Substitutions in a minibinder directed at an Ecp2 effector domain

The target was an Ecp2 effector protein domain-containing protein from sordariomyceta.

Target sequence: MQFWALLTAVMATVVSAFPLEAAEDTGVTFYEHVNFAGYHYTIPSINRCWPMPQTISQKVSSVRFSRSGVSCAVFRNRSCLPPVLYAGIRETIRDLHLIGIGDEVGSVFCSGINRDDALNEEWLDGWL

Starting binder sequence: MLEEKAKKAERLKEDFLKNYPKSENRELVKYIFEPIKESLEKGDEKEFYQYYEFLKILVFPQQ

All structures were computed rather than measured, as was every judgement that a substitution strengthened, weakened or preserved binding.

The first design combined K8E and L28S, and its predicted binding was diminished. In the starting binder, Lys8 on helix 1 only grazed target Asn120, while Leu28 on helix 2 packed against target Leu81. The variant could not be placed on the target with confidence. Shortening Leu28 to serine may have removed useful packing, but that effect could not be separated from the charge reversal at position 8.

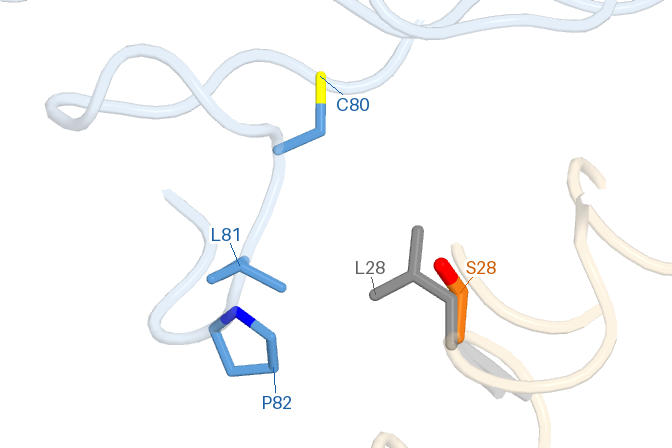
L28S, overlaid on the earlier pose near target Cys80, Leu81 and Pro82, with the old side chain gray, the new one orange and target residues blue. Dashes in these pictures mark polar contacts in a single prediction; only those that persist from model to model count as bonds in the text.

Within the binder, the I57T substitution decreased predicted affinity. Ile57, on helix 3, had rested on the target strand residues Ser71, Cys72, Ala73 and Phe109, and its backbone formed a hydrogen bond with target Ser111. No reliable pose emerged with threonine, which keeps the branched shape but is smaller and more polar, and probably covered this surface less well.

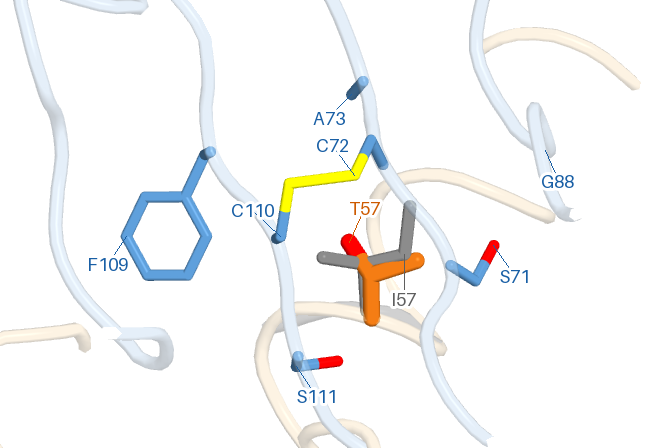
I57T, overlaid on the earlier pose, with target Ser71, Cys72, Ala73, Phe109 and Ser111.

For the P61A variant, the computed verdict was a greatly improved binder. Pro61, at the end of helix 3, had packed against target Asn47. Alanine kept that contact and added target Phe109, while binder Phe54 gained target Val84. Alanine is compact and, unlike proline, can donate a backbone hydrogen bond, so it may have let the helix end settle more closely. This design became the running best.

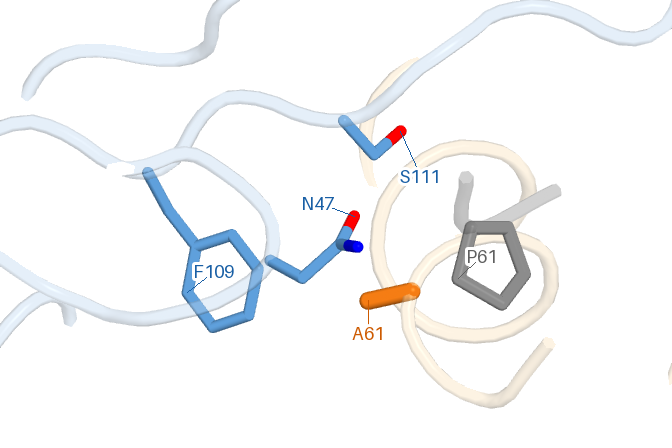
P61A with target Asn47, Phe109 and Ser111.

The next design carried E53V, and predicted binding fell sharply. Glu53, on helix 3, had packed on target Ala87 and Gly88 and formed a salt bridge with target Arg90. The valine variant had no dependable pose. Valine can neither pair with arginine nor reach as far, and it favors helices less, so several losses may have coincided.

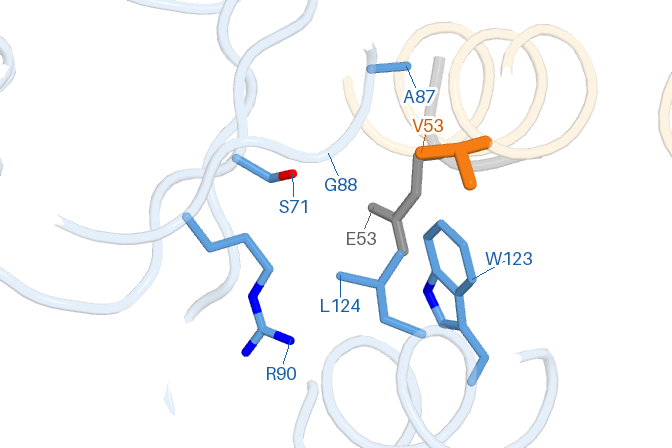
E53V with target Ser71, Ala87, Gly88 and Arg90.

Together, K8L and A61M greatly decreased the modelled affinity. In the running best, Lys8 formed a salt bridge with target Glu122, and Ala61 sat against target Asn47 and Phe109. The variant's placement was uncertain. Either the lost charge pair or crowding by the longer methionine could have been responsible.

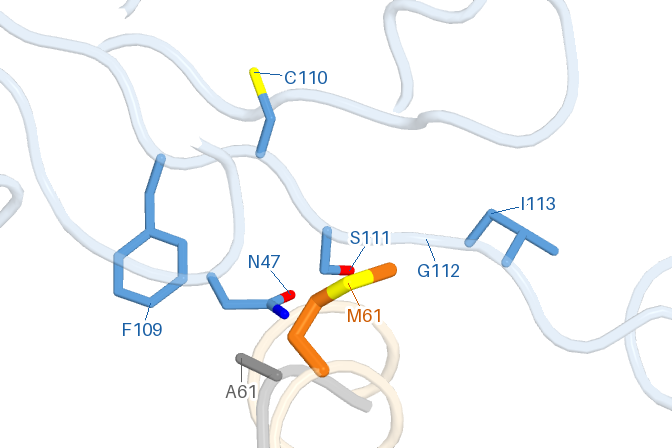
A61M, overlaid on the earlier pose, with target Asn47, Phe109 and Ser111.

The design with K56L and F60N was judged a better binder in the predictions. Lys56, on helix 3, had placed a positive charge near target Arg90, whereas leucine only brushed that residue, Ser111 and Asp117. Phe60 had packed on target Asp117, and asparagine instead lay lightly against it and neighbors including Gly112 and Asn114. Relief of repulsion and a better match to a polar loop were both plausible, though neither was tested alone. Both substitutions entered the running best.

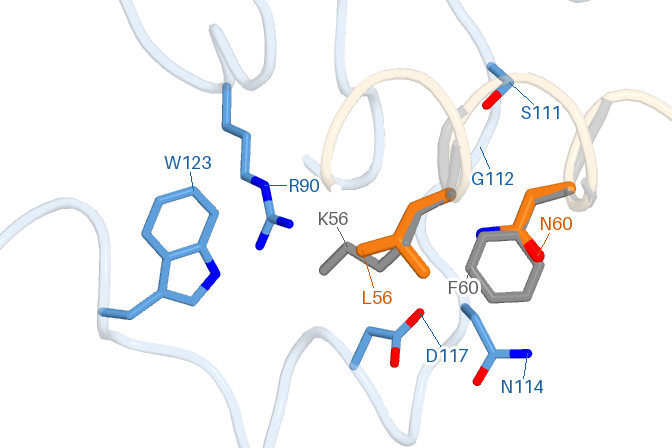
K56L and F60N with target Arg90, Ser111, Gly112, Asn114 and Asp117.

With K5L, predicted binding was essentially preserved. Lys5, on helix 1, had made only a glancing contact with target Glu121. Leucine packed on target Leu119 and Trp123, and binder Asn25 gained target Phe109. The added contacts brought no clear benefit, and the substitution was not kept.

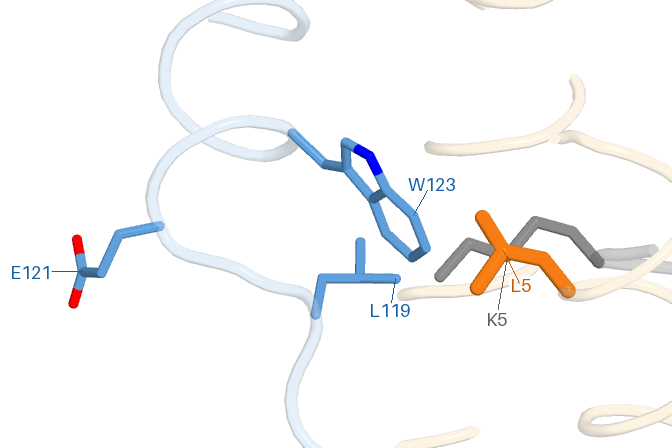
K5L with target Leu119, Glu121 and Trp123.

The A61Q substitution greatly lowered the binder's computed affinity. Where alanine had fitted against target Asn47 and Phe109, glutamine left the complex without a confident arrangement. Together with the methionine design, this suggested that position 61 had little room for a long side chain, whether polar or not.

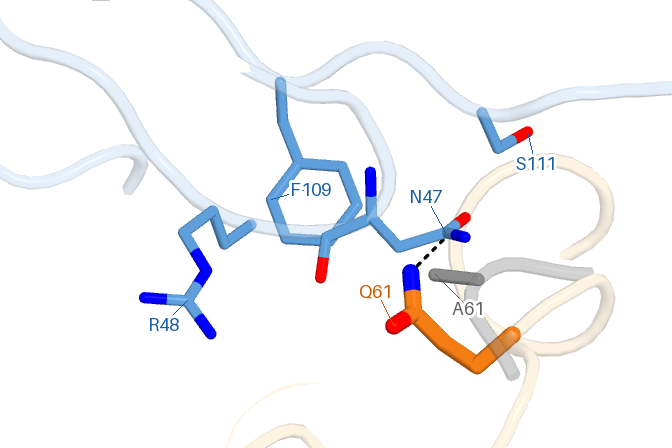
A61Q with target Asn47, Arg48, Phe109 and Ser111.

The verdict on L28R was a predicted improvement. Leu28 had by now been packing on target Pro82. Arginine packed on target Cys80 and formed hydrogen bonds to the backbone of Ser79 and Cys80. Binder Asn25, Tyr31 and Gln50 gained contacts with target Phe109, Leu81 and Ala87, respectively, although Phe54 lost target Val84. A long side chain ending in hydrogen-bond donors appeared to suit the exposed backbone of this loop, and the design became the running best.

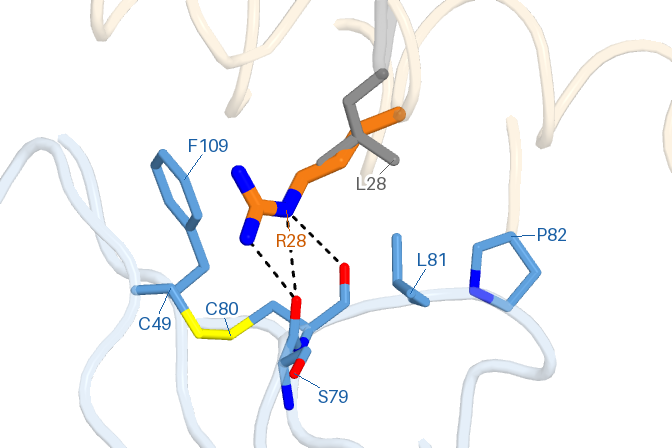
L28R with target Ser79, Cys80, Leu81 and Pro82.

A design pairing M1S with F54W showed diminished predicted binding. Neither residue at position 1 touched the target consistently. Phe54, on helix 3, had packed on target Ala73, Phe75 and Phe109. Tryptophan kept these and reached target Cys80, but binder Gln50 lost its packing on target Ala87. Position 54 was the likelier cause, since it lay in the interface.

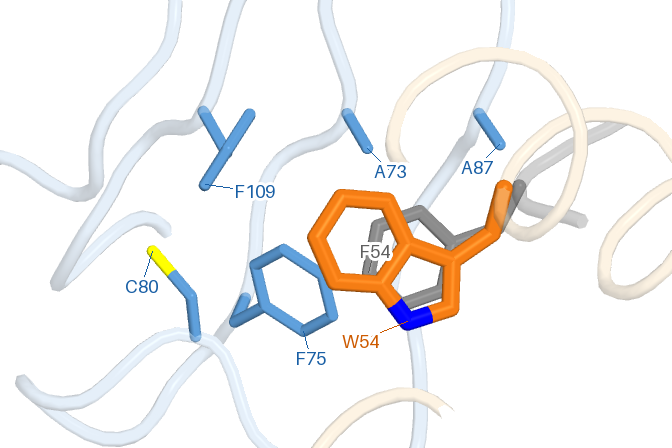
F54W, made alongside M1S, with target Ala73, Phe75, Cys80 and Phe109.

Introduced alone, F54W also decreased predicted affinity. Tryptophan met the same target residues as phenylalanine, Ala73, Phe75 and Phe109, and binder Gln50 again lost target Ala87. The larger ring was therefore sufficient for a decline, perhaps because it shifted the neighboring turn of helix 3.

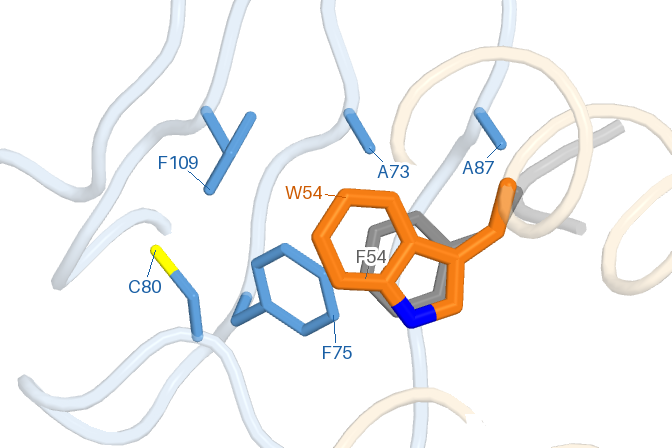
F54W with target Ala73, Phe75, Ala87 and Phe109.

The variant bearing E4K and F54W was computed to be an impaired binder. Glu4 had no stable partner, and Lys4 only grazed target Asp125, while binder Lys8 gained packing and a salt bridge with target Glu121. Trp54 added target Cys80 to the usual contacts, and Gln50 once more lost target Ala87. The new charge pair on helix 1 evidently did not offset the tryptophan.

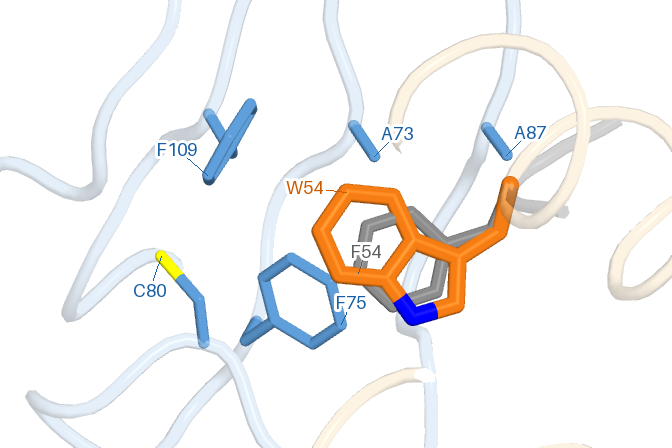
F54W, made alongside E4K, with target Ala73, Phe75, Cys80 and Phe109.

With K5R and Y51L, predicted binding weakened. In the running best, Lys5 formed a salt bridge with target Glu122, but arginine found no lasting contact. Tyr51, on helix 3, had packed on target Pro82 and Val84 and hydrogen bonded to the Val84 backbone, whereas leucine scarcely reached Val84. Binder Ile32 and Phe54 picked up target Pro82 and Val84, respectively, and Gln50 lost target Ala87. Since Lys5 had earlier been replaced without cost, the loss of the tyrosine was the more probable cause, though it was not isolated.

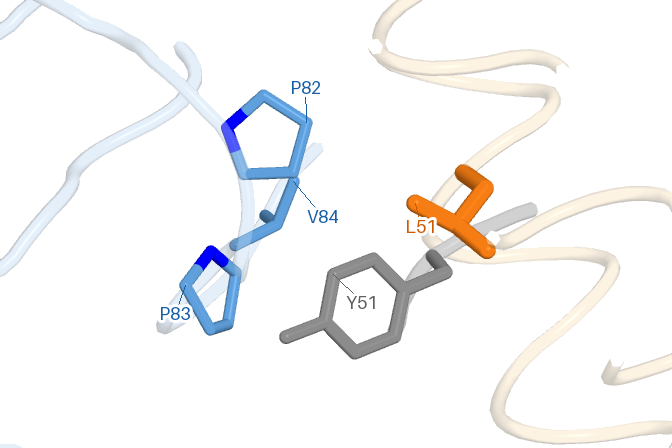
Y51L with target Pro82, Pro83 and Val84.

The L58Y substitution markedly decreased the expected affinity. Both leucine and tyrosine at this helix 3 position packed on target Phe109, but with tyrosine, binder Asn25 and Phe54 lost that ring and Arg28 lost its packing on target Cys80. Binder Phe48 and Ile57 gained target Trp123 and Cys110, respectively. The bulkier side chain seemed to disturb the group of residues that shared Phe109.

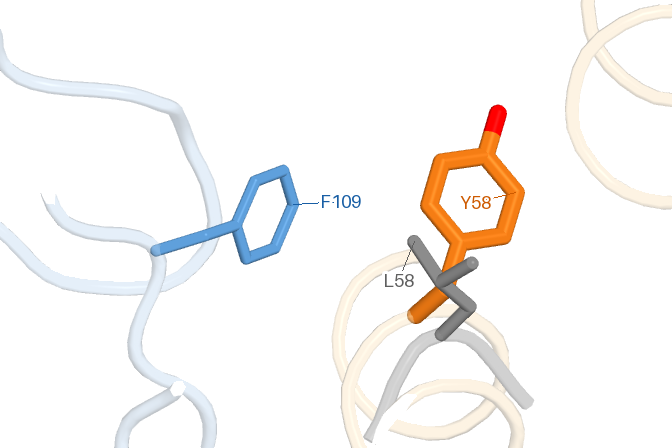
L58Y with target Phe109.

The Y49E variant was rated about equivalent in predicted binding. Tyr49, on helix 3, had packed on target Trp123, and glutamate made no persistent contact, while binder Ile32 gained target Pro82. The aromatic contact thus appeared dispensable, and the running best was unchanged.

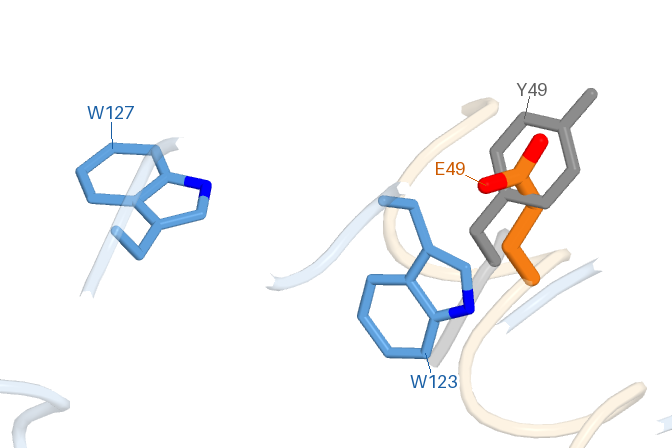
Y49E with target Trp123 and Trp127.

The design combining P35D and Y52F had enhanced predicted binding. Pro35, in helix 2, had no regular target contact, and aspartate only skimmed target Pro82 and Pro83. Tyr52 had packed on target Trp123, which phenylalanine no longer did. Elsewhere, binder Ile32 and Phe54 gained target Pro82, and Phe54 regained target Val84. Binder Tyr31 lost target Leu81, and Tyr51 lost both target Pro82 and its hydrogen bond to Val84. The substituted residues' own contacts did not explain the gain, which may have come from repacking against the loop. Both substitutions were carried into the running best.

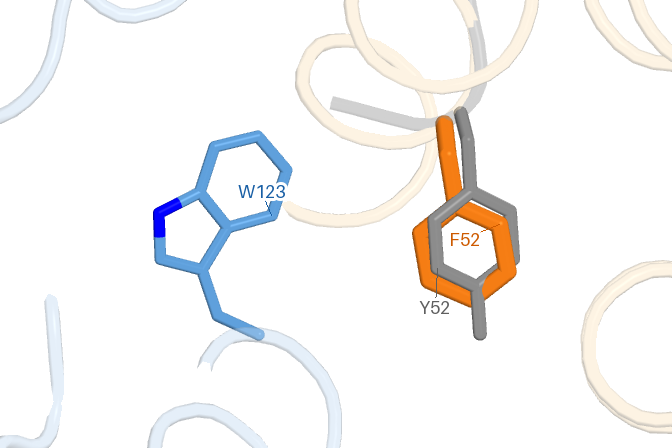
Y52F with target Trp123.

On this new background, F54W lowered the modelled affinity. Phe54 had contacted target Ala73, Phe75, Pro82, Val84 and Phe109, and tryptophan kept all but Pro82. Binder Ile32 also lost target Pro82, and Arg28 lost its packing on target Cys80, although Asn60 gained a hydrogen bond to target Asp117. The site again appeared better sized for phenylalanine.

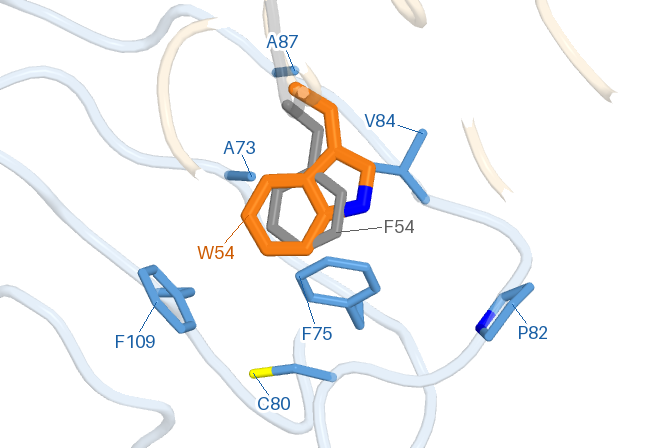
F54W with target Ala73, Phe75, Pro82, Val84 and Phe109.

For A6F, the computed verdict was a comparable binder. Neither alanine nor phenylalanine at this helix 1 position engaged the target steadily, so the added ring apparently had nothing to contribute. It was not retained.

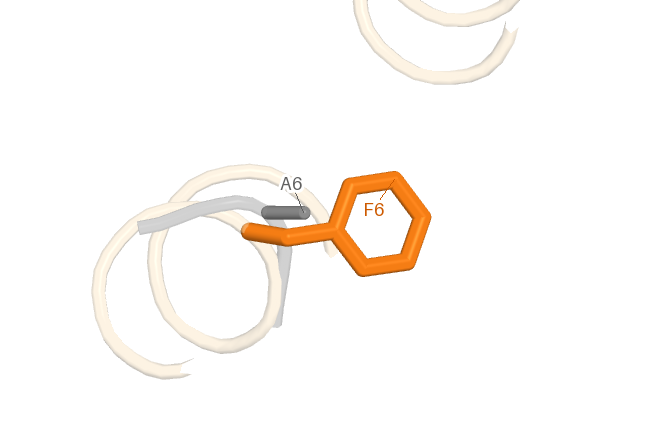
A6F, with no target residue close enough to be drawn.

With Y31N, predicted binding was diminished. Tyr31, on helix 2, had packed on target Pro82, which asparagine hardly reached. Binder Ile32 and Phe54 lost that proline too, and Arg28 lost its packing on target Cys80. Aromatic rings pack well against proline, and the tyrosine may have held the loop in place for its neighbors.

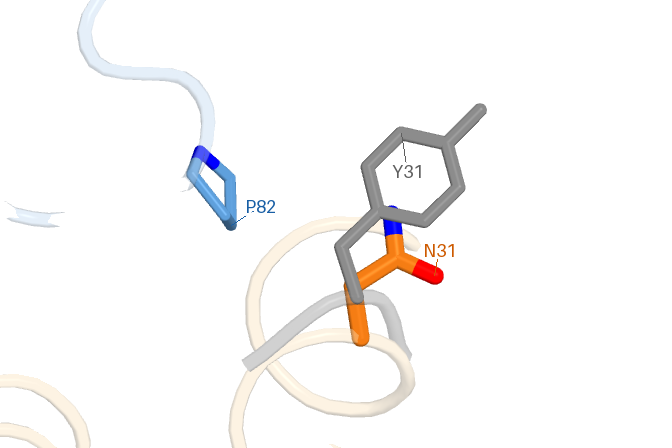
Y31N with target Pro82.

The best design overall carried L28R, P35D, Y52F, K56L, F60N and P61A. It had a confidently modelled interface and was predicted to bind far better than the starting design.

Final binder sequence: MLEEKAKKAERLKEDFLKNYPKSENRERVKYIFEDIKESLEKGDEKEFYQYFEFLLILVNAQQ

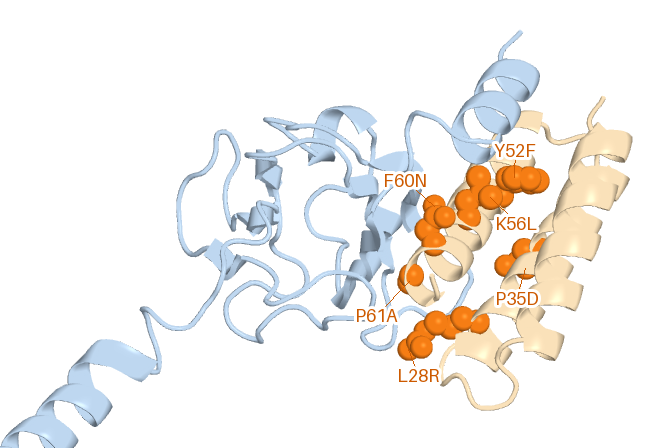
The final complex, with the target pale blue, the binder pale orange and the side chains that differ from the start shown as orange spheres.

The predictions favored a binder whose helix 3 covered the target strands around Ala73, Phe75 and Phe109 with closely fitted nonpolar side chains: phenylalanine at 54, isoleucine at 57, leucine at 58 and alanine at 61. Beside this core they favored glutamate at 53, paired with target Arg90, while binder Gln50 hydrogen bonded to the backbone of target Ala87. Neutral residues at 56 and 60 were preferred as a pair, with Asn60 bonding to the backbone of target Gly112 in the final model. The target loop from Ser79 to Val84 was best served by a long hydrogen-bond donor at 28 and aromatic rings at 31 and probably 51. Contacts with target Trp123 appeared to matter little. The predictions argued against greater bulk at 54, 58 or 61, small polar residues at 31 or 57, and loss of the acidic side chain at 53.